The starting design was a 73-residue helical minibinder set against a DUF4279 domain-containing protein from Stenotrophomonas.

Target sequence: MEYGRPYVVSSPARFRISLRIWHPEVRGDDITGMLGLSPKISYSAGDKRVTPKGTELTGFRTETFWSHEWLVGDSFEVAVAGISAKLLEKAEFLRHLKETGGRLEYFIGWFSTENSGFVLEHRLLKLISDLKINLAFDIYAER

Starting sequence: MSPEERPFARRIRKFAGSDLRVSDELVRVVFENRKTVQSPQELKNLLKREFAERGQEVENNVLDRLADWWADQ

Structure prediction before any mutation:
């Protein structure tokens, strides 16, 4: 195996990877600015509740929710490793989010019609854990 | 999932987007109670109650998004 070359195996699985963040106080715009990632969803604690179509609802958002989805061309393992390596540059901020009541999550959609799988090596798992990011899998059985 | 539930699930999931987990069970509960829910807040309360009875918690962002969906229908 050559280092630096991703494993490219014909895979029956499709996948997506998002980072999801909840926080009781930190605003979505601050998350965007600190991470340098354009959000797919962003609303902040204290915002008036407004639907995507502009309908005002009673009440206010009780927590910040922020998400970013990557467009991924590599294998799953390579993509998660690369994303995590880049997020390491922001590790102090991510730890701060966790320490102040936030929750961080890779949200992984996995779509397969056949047997499929992956290996997350222990060093990658340690890196993800050090960033305080949980792994959540949303697995779809396609037929 | 039944033939009548599938179009319903597709509409909800399209509105919710890929970053929110909308399970088949969640869709089924919404579908089964669709005729009795009268407001976005009532929908959130129903879902919290139904899943608490199953020992499960629905993510707050999902509850909010489904309430948004209800209001935008």
């Amino acid at each position: 195996m050559e280092y630096g070359r991703p494993y490219v195996v014909s895979s029956p699985a499709r996948f997506r990877i998002s980072l999801r963040i909840w926080h009781p106080e930190v605003r979505g715009d601050d998350i965007t600015g600190m991470l340098g990632l354009s959000p797919k969803i962003s609303y902040s604690a204290g915002d008036k509740r407004v639907t995507p179509k502009g309908t005002e609802l009673t009440g206010f958002r009780t927590e910040t929710f922020w998400s970013h989805e990557w467009l991924v061309g590599d294998s799953f393992e390579v993509a998660v490793a690369g994303i995590s390596a880049k997020l390491l540059e922001k590790a102090e901020f991510l730890r701060h989010l966790k320490e102040t009541g936030g929750r961080l999550e890779y949200f992984i959609g996995w779509f397969s019609t056949e047997n499929s799988g992956f290996v997350l090596e222990h060093r990658l798992l340690k890196l993800i854990s050090d960033l305080k990011i949980n792994l959540a899998f949303d697995i779809y059985a396609e037929r | 999932m039944s033939p009548e539930e599938r179009p319903f699930a597709r509409r909800i999931r399209k509105f919710a987007g890929s970053d929110l987990r909308v399970s088949d069970e969640l869709v089924r509960v919404v579908f089964e109670n669709r005729k009795t829910v009268q407001s976005p807040q009532e929908l959130k309360n129903l879902l919290k109650r139904e899943f608490a009875e199953r020992g499960q918690e629905v993510e707050n962002n999902v509850l909010d998004r489904l309430a948004d969906w209800w209001a935008d229908q």

The binder's loop at S18 to R21 lay across the target's strands. Along its fourth helix, N61 rested on target W22 and F65, while D64, D68 and D72 met the target loop running from R49 to R61. All structures and binding changes here are a model's predictions, not observations. Residues are the binder's unless marked as the target's.

## Design 1

The first mutations were S18→Y + D19→E + N61→H. S18 had hydrogen-bonded to target R16, K40 and E69, D19 to target S18, R20 and S67, and N61 had lain against target W22 and F65. For this variant, binding probably deteriorated sharply relative to the start. No reliable placement emerged, so contacts could not explain the loss.

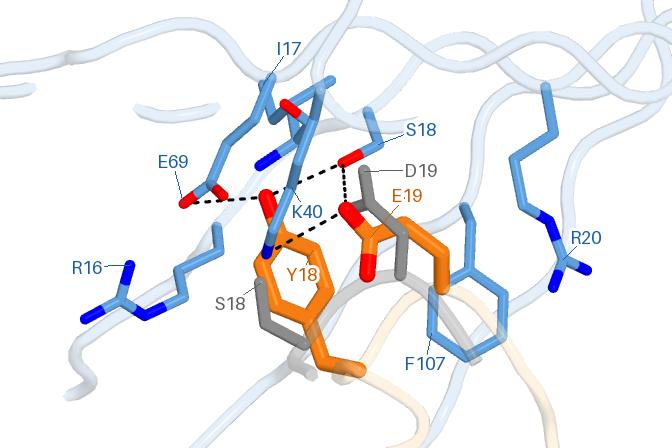
D19→E and S18→Y near target R16, K40 and E69, with old side chains gray, new ones orange and target residues blue. The close-ups each come from a single predicted structure, whose polar contacts are dashed; the text follows the consensus of the predictions, so the two can differ.

## Design 2

S18→Y + N60→R + N61→H again changed positions 18 and 61, along with N60, which had grazed target E63. According to the prediction, this made the binder worse at holding the target. Y18 only brushed target R16, F107 and Y140, R60 made little contact, and H61 kept target W22 but not F65. Losing the serine's hydrogen bonds without seating the ring may have contributed.

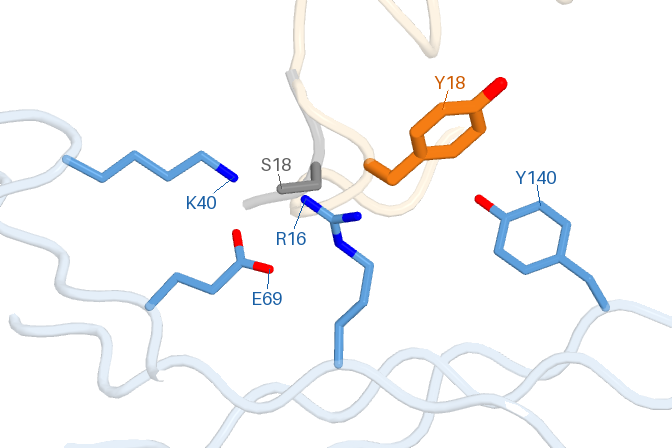
S18→Y near target R16, K40, E69 and Y140.

## Design 3

D19→E + E59→Q + N61→H altered the hydrogen-bonding D19, the aromatic contact at N61, and E59, a salt-bridge partner of target R20. Predicted binding was far weaker than that of the best design so far, still the start. The pose was too uncertain to single out a cause.

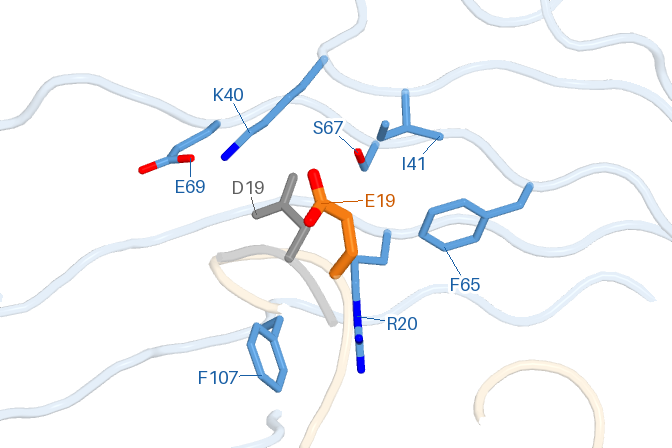
D19→E near target R20, K40, S67 and E69.

## Design 4

D19→Q + E59→W + N61→L modified the same positions, removing both acids near target R20 and the amide beside target W22. Modelled affinity fell steeply. The binder found no dependable position, leaving the roles of charge and bulk unresolved.

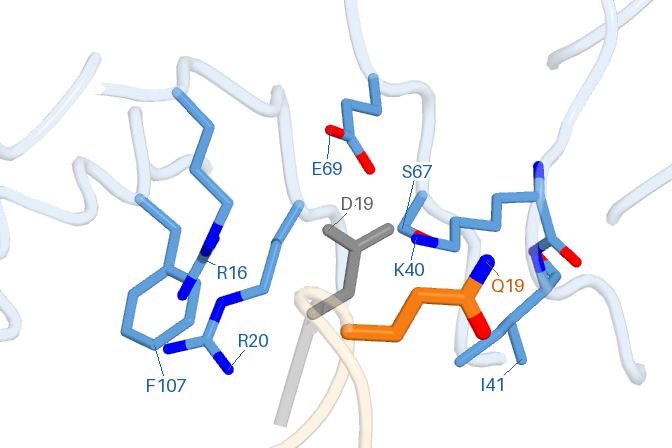
D19→Q, laid onto the earlier pose, near target R20, K40 and S67.

## Design 5

E59→Q + R65→E + A71→R changed the acid paired with target R20, an arginine skimming target P52, and an alanine against target L57. With these in place, computed binding dropped heavily. No trustworthy pose resulted, though arginine may be a poor fit for the alanine's small nonpolar contact.

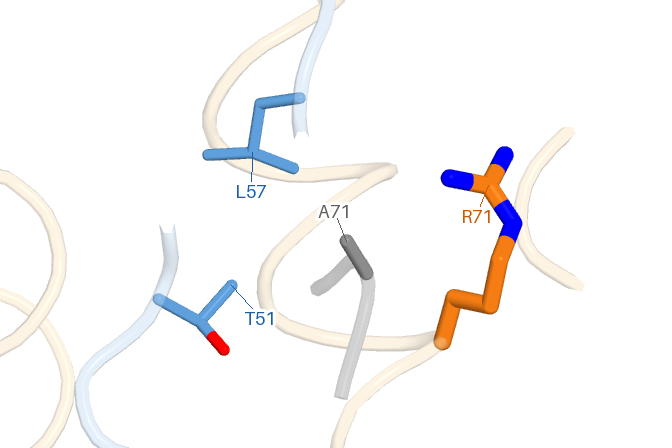
A71→R near target T51 and L57.

## Design 6

R65→I + D68→S + D72→A came next. R65 had been marginal, but D68 had formed salt bridges with target R49 and R61, and D72 had hydrogen-bonded to target T51, K53 and T55. Binding probably deteriorated greatly. The complex was ill defined; removing two acids facing a basic loop is a plausible cause.

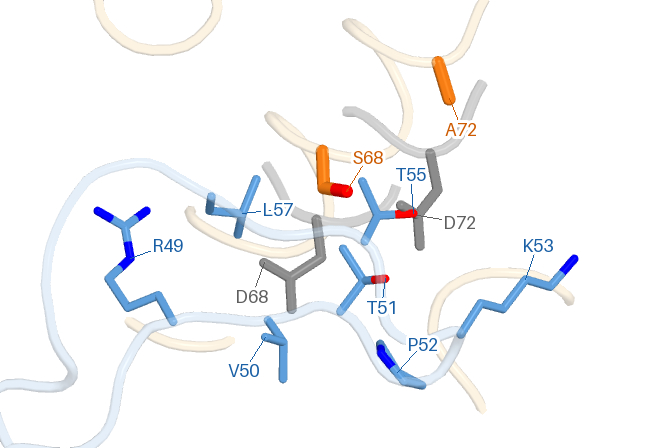
D68→S and D72→A near target R49, T51, K53 and T55.

## Design 7

In N61→D + R65→Y + A67→Y, N61 had touched target W22 and F65, R65 had skimmed target P52, and A67 had skimmed target R49 and L57. The prediction made this binder much worse at holding the target. Without a credible pose, neither the new charge nor the added rings could be blamed specifically.

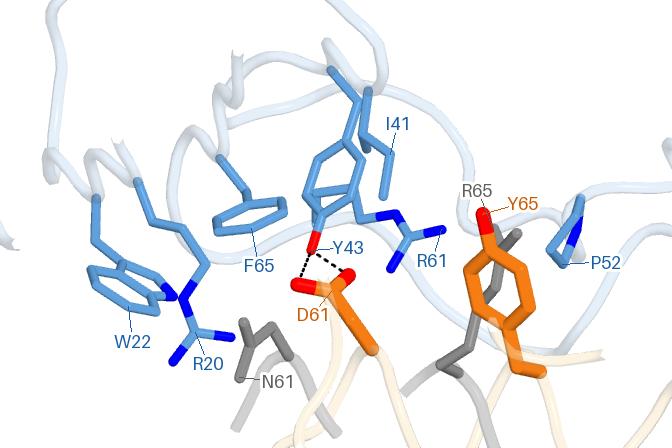
N61→D and R65→Y near target W22, P52 and F65.

## Design 8

F15→K + P40→A + N61→E replaced a ring lying on target P52, a proline grazing target L57, and the amide beside target W22. Binding was predicted to be far weaker than the start's. Its placement was unreliable, although charged side chains may suit these largely nonpolar contacts poorly.

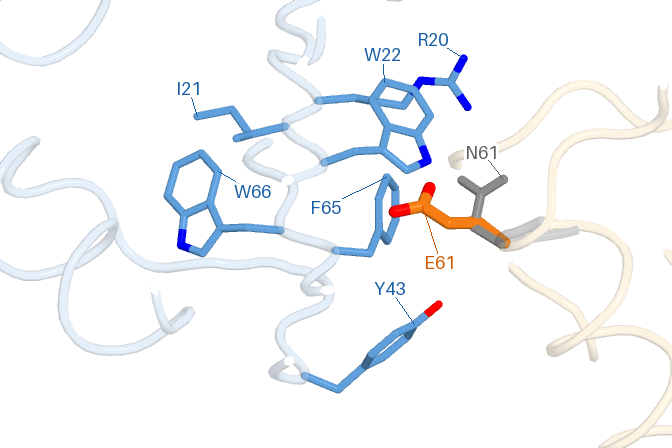
N61→E, laid onto the earlier pose, near target W22, Y43 and F65.

## Design 9

R21→K + D64→Y + R65→S modified R21, which had rested on target F107, D64, which had bonded to target R49 and R61, and the peripheral R65. Expected affinity fell a long way. No clear pose emerged, but tyrosine cannot replace the salt bridge from D64 to target R61, which may have mattered.

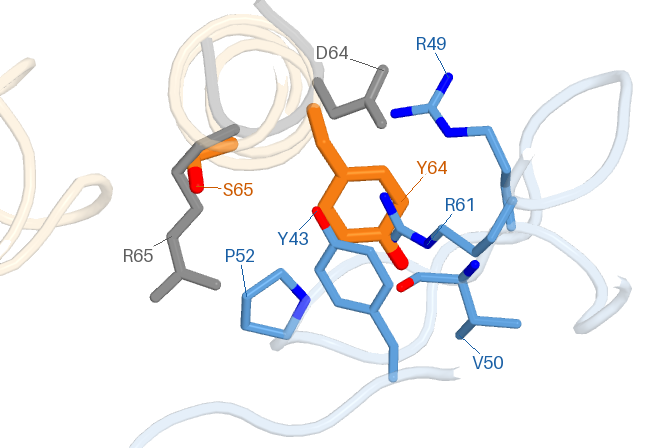
D64→Y and R65→S, laid onto the earlier pose, near target R49, P52 and R61.

## Design 10

D19→P + E59→R + D68→S replaced three acids: D19 and E59 had engaged target R20, and D68 target R49 and R61. With them replaced, predicted binding fell drastically. The model could not settle the binder, possibly because it now offered less negative charge to an arginine-rich surface.

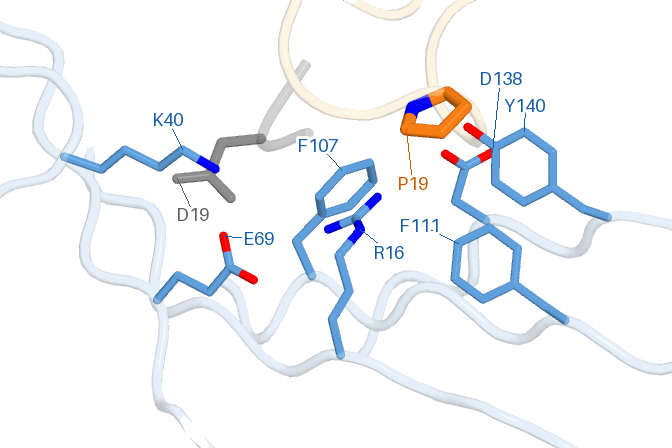
D19→P, laid onto the earlier pose, near target R16, K40 and F107.

## Design 11

S18→Y + D19→N + L20→I changed the loop's hydrogen-bonding pair and L20, which had lain against target I41 and F65. Binding probably deteriorated relative to the start. Y18 settled against target R16 and F107 and hydrogen-bonded to the backbone of target G109, while N19 and I20 largely kept the old contacts. Y18 lacked the serine's bonds to target K40 and E69, but the contacts did not clearly explain the decline.

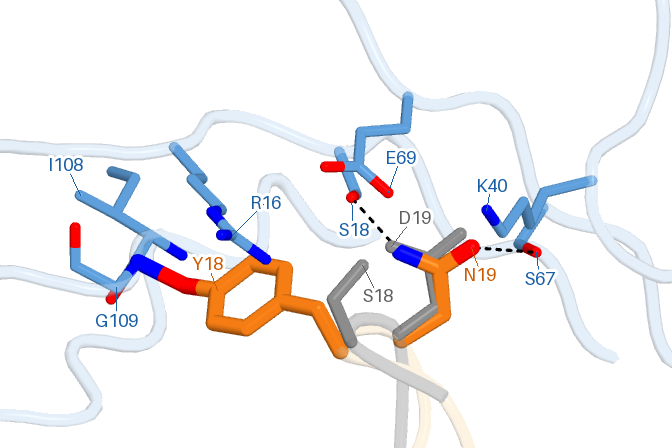
D19→N and S18→Y near target R16, S18, S67 and G109.

## Design 12

The mutations were F15→Y + D19→E + K44→Y. F15 had rested on target P52, D19 had bonded to target S18, R20 and S67, and K44 had sat close to the like charge of target R49. According to the prediction, the binder became better at holding the target, and all three mutations were carried forward.

The pose shifted. Y15 hydrogen-bonded to target K53, E19 reached target K40 and I41, and Y44 hydrogen-bonded to target R49 while leaning on it and target L57. Exchanging repulsion for contact at position 44 plausibly helped, though no variant isolated it.

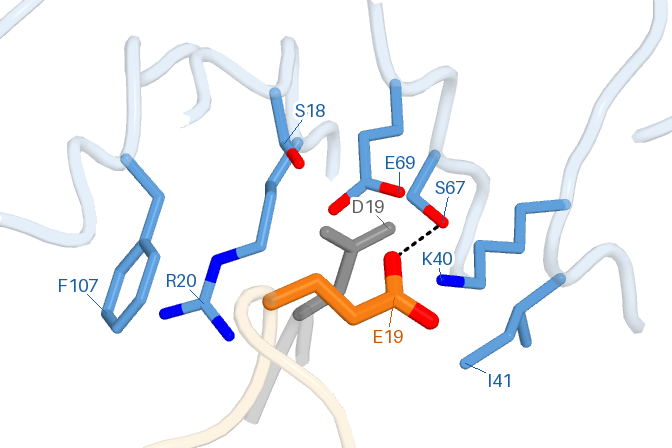
D19→E near target R20, K40, I41 and S67.

## Design 13

S18→Y + L20→V + N61→H was built on design 12. There, S18 had touched target R16 and F111 and bonded to target E69, L20 had made only glancing contacts, and N61 had bonded to target Y43 beside target F65. Predicted binding was stronger than that of the best design so far, and these mutations were kept too.

The pose moved again. Y18 lay against target R16 and F107 and bonded to the backbone of target G109. H61 nestled against target W22 and F65, hydrogen-bonding to the tryptophan, while V20 contributed little contact. Both rings had appeared in poorer designs, even together with E19 in design 1, so their value probably depended on the changes at positions 15, 20 or 44.

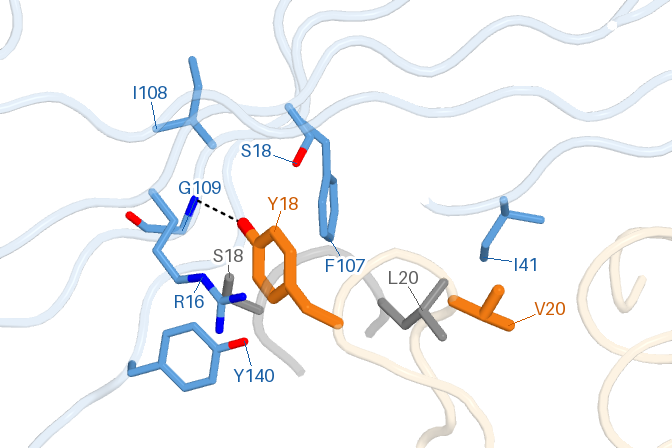
S18→Y and L20→V near target R16, I41, F107 and G109.

## Design 14

E5→L + E59→Q + N60→R modified design 13, where E5 had no steady contact, E59 had a salt bridge to target R103, and N60 hydrogen-bonded to target T62 and E63. Modelled affinity held about steady, and the mutations were not kept. L5 stayed off the interface, Q59 hydrogen-bonded to target R103, and R60 still met target T62 and E63. Retaining those partners may explain the tie, although D64 lost its salt bridges.

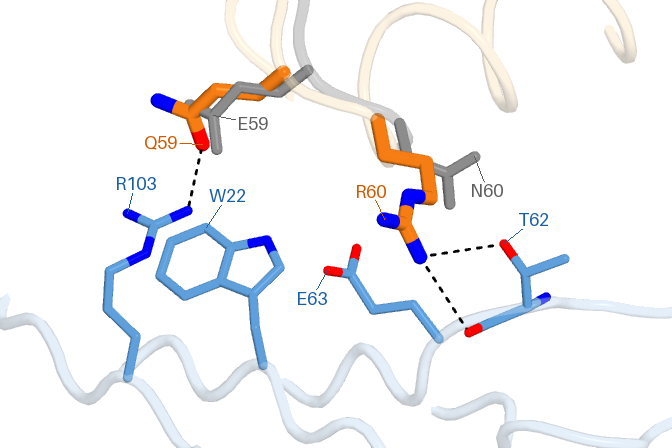
N60→R and E59→Q near target T62, E63 and R103.

## Design 15

Y15→T + A16→G + N60→A shrank the ring on target P52, an alanine brushing target I41, and the asparagine bonded to target T62 and E63. With these in place, computed binding fell far below that of design 13. The pose shifted, T15 and G16 had no steady contact, and A60 made no hydrogen bonds. The smaller residues probably gave up useful contacts, and glycine may also have loosened the first helix.

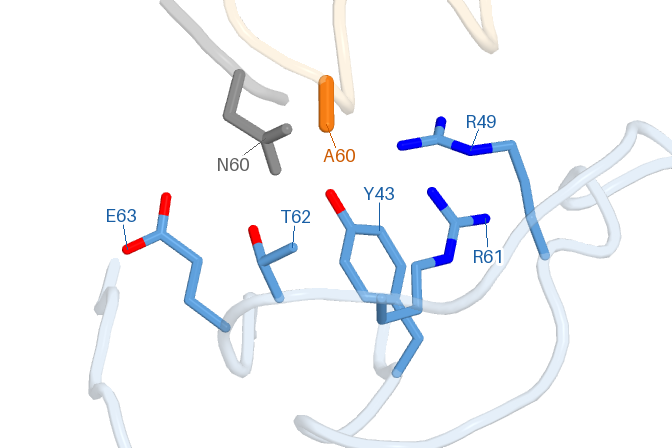
N60→A near target R61, T62 and E63.

## Design 16

E59→W + A67→V + D68→M replaced the acid paired with target R103, an alanine grazing target R49, and the acid bridging target R49 and R61. Against design 13, binding probably deteriorated severely. W59 leaned on target W22, V67 remained marginal, and M68 touched only target T51. The nonpolar contacts apparently could not make up for the lost salt bridges.

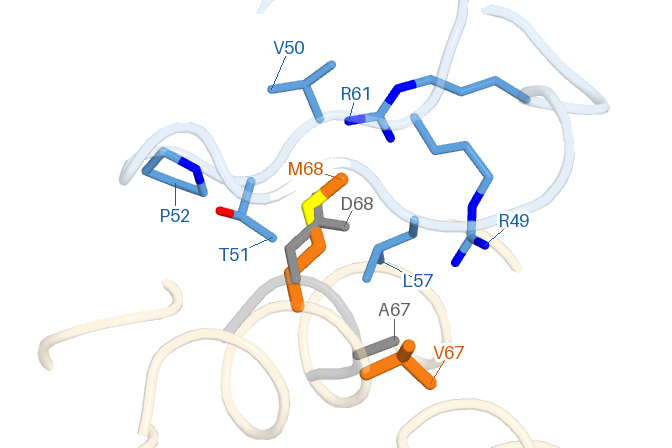
D68→M and A67→V near target R49, T51, L57 and R61.

## What the predictions favor

Design 13 was the best overall, with a confidently modelled interface and far stronger predicted binding than the start. It carried F15→Y + S18→Y + D19→E + L20→V + K44→Y + N61→H.

Final sequence: MSPEERPFARRIRKYAGYEVRVSDELVRVVFENRKTVQSPQELYNLLKREFAERGQEVENHVLDRLADWWADQ

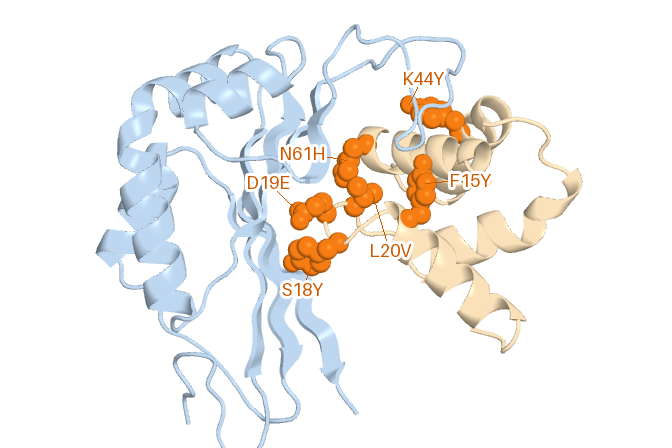
The final complex, with the target pale blue, the binder pale orange and side chains that differ from the start as orange spheres.

The predictions favor acids at 64, 68 and 72, facing target R49, R61 and the T51 to T55 stretch. Every design that replaced D68 fared far worse, though always alongside other mutations. They also favor a ring at 15 against target P52, a small residue at 71 beside target L57, and polar side chains at 59 and 60 for target R103, T62 and E63.

On the strands, the favored combination is tyrosine at 18 by target R16 and F107, glutamate at 19 by target S18, K40 and S67, arginine at 21 for target D138, and histidine at 61 against target W22 and F65. The new residues there worked together only alongside Y15, V20 and Y44, although Y44 was not among the final main contacts. The predictions argue against stripping acids from the fourth helix, shrinking positions 15 and 60, or assuming that a mutation behaves alike in every background.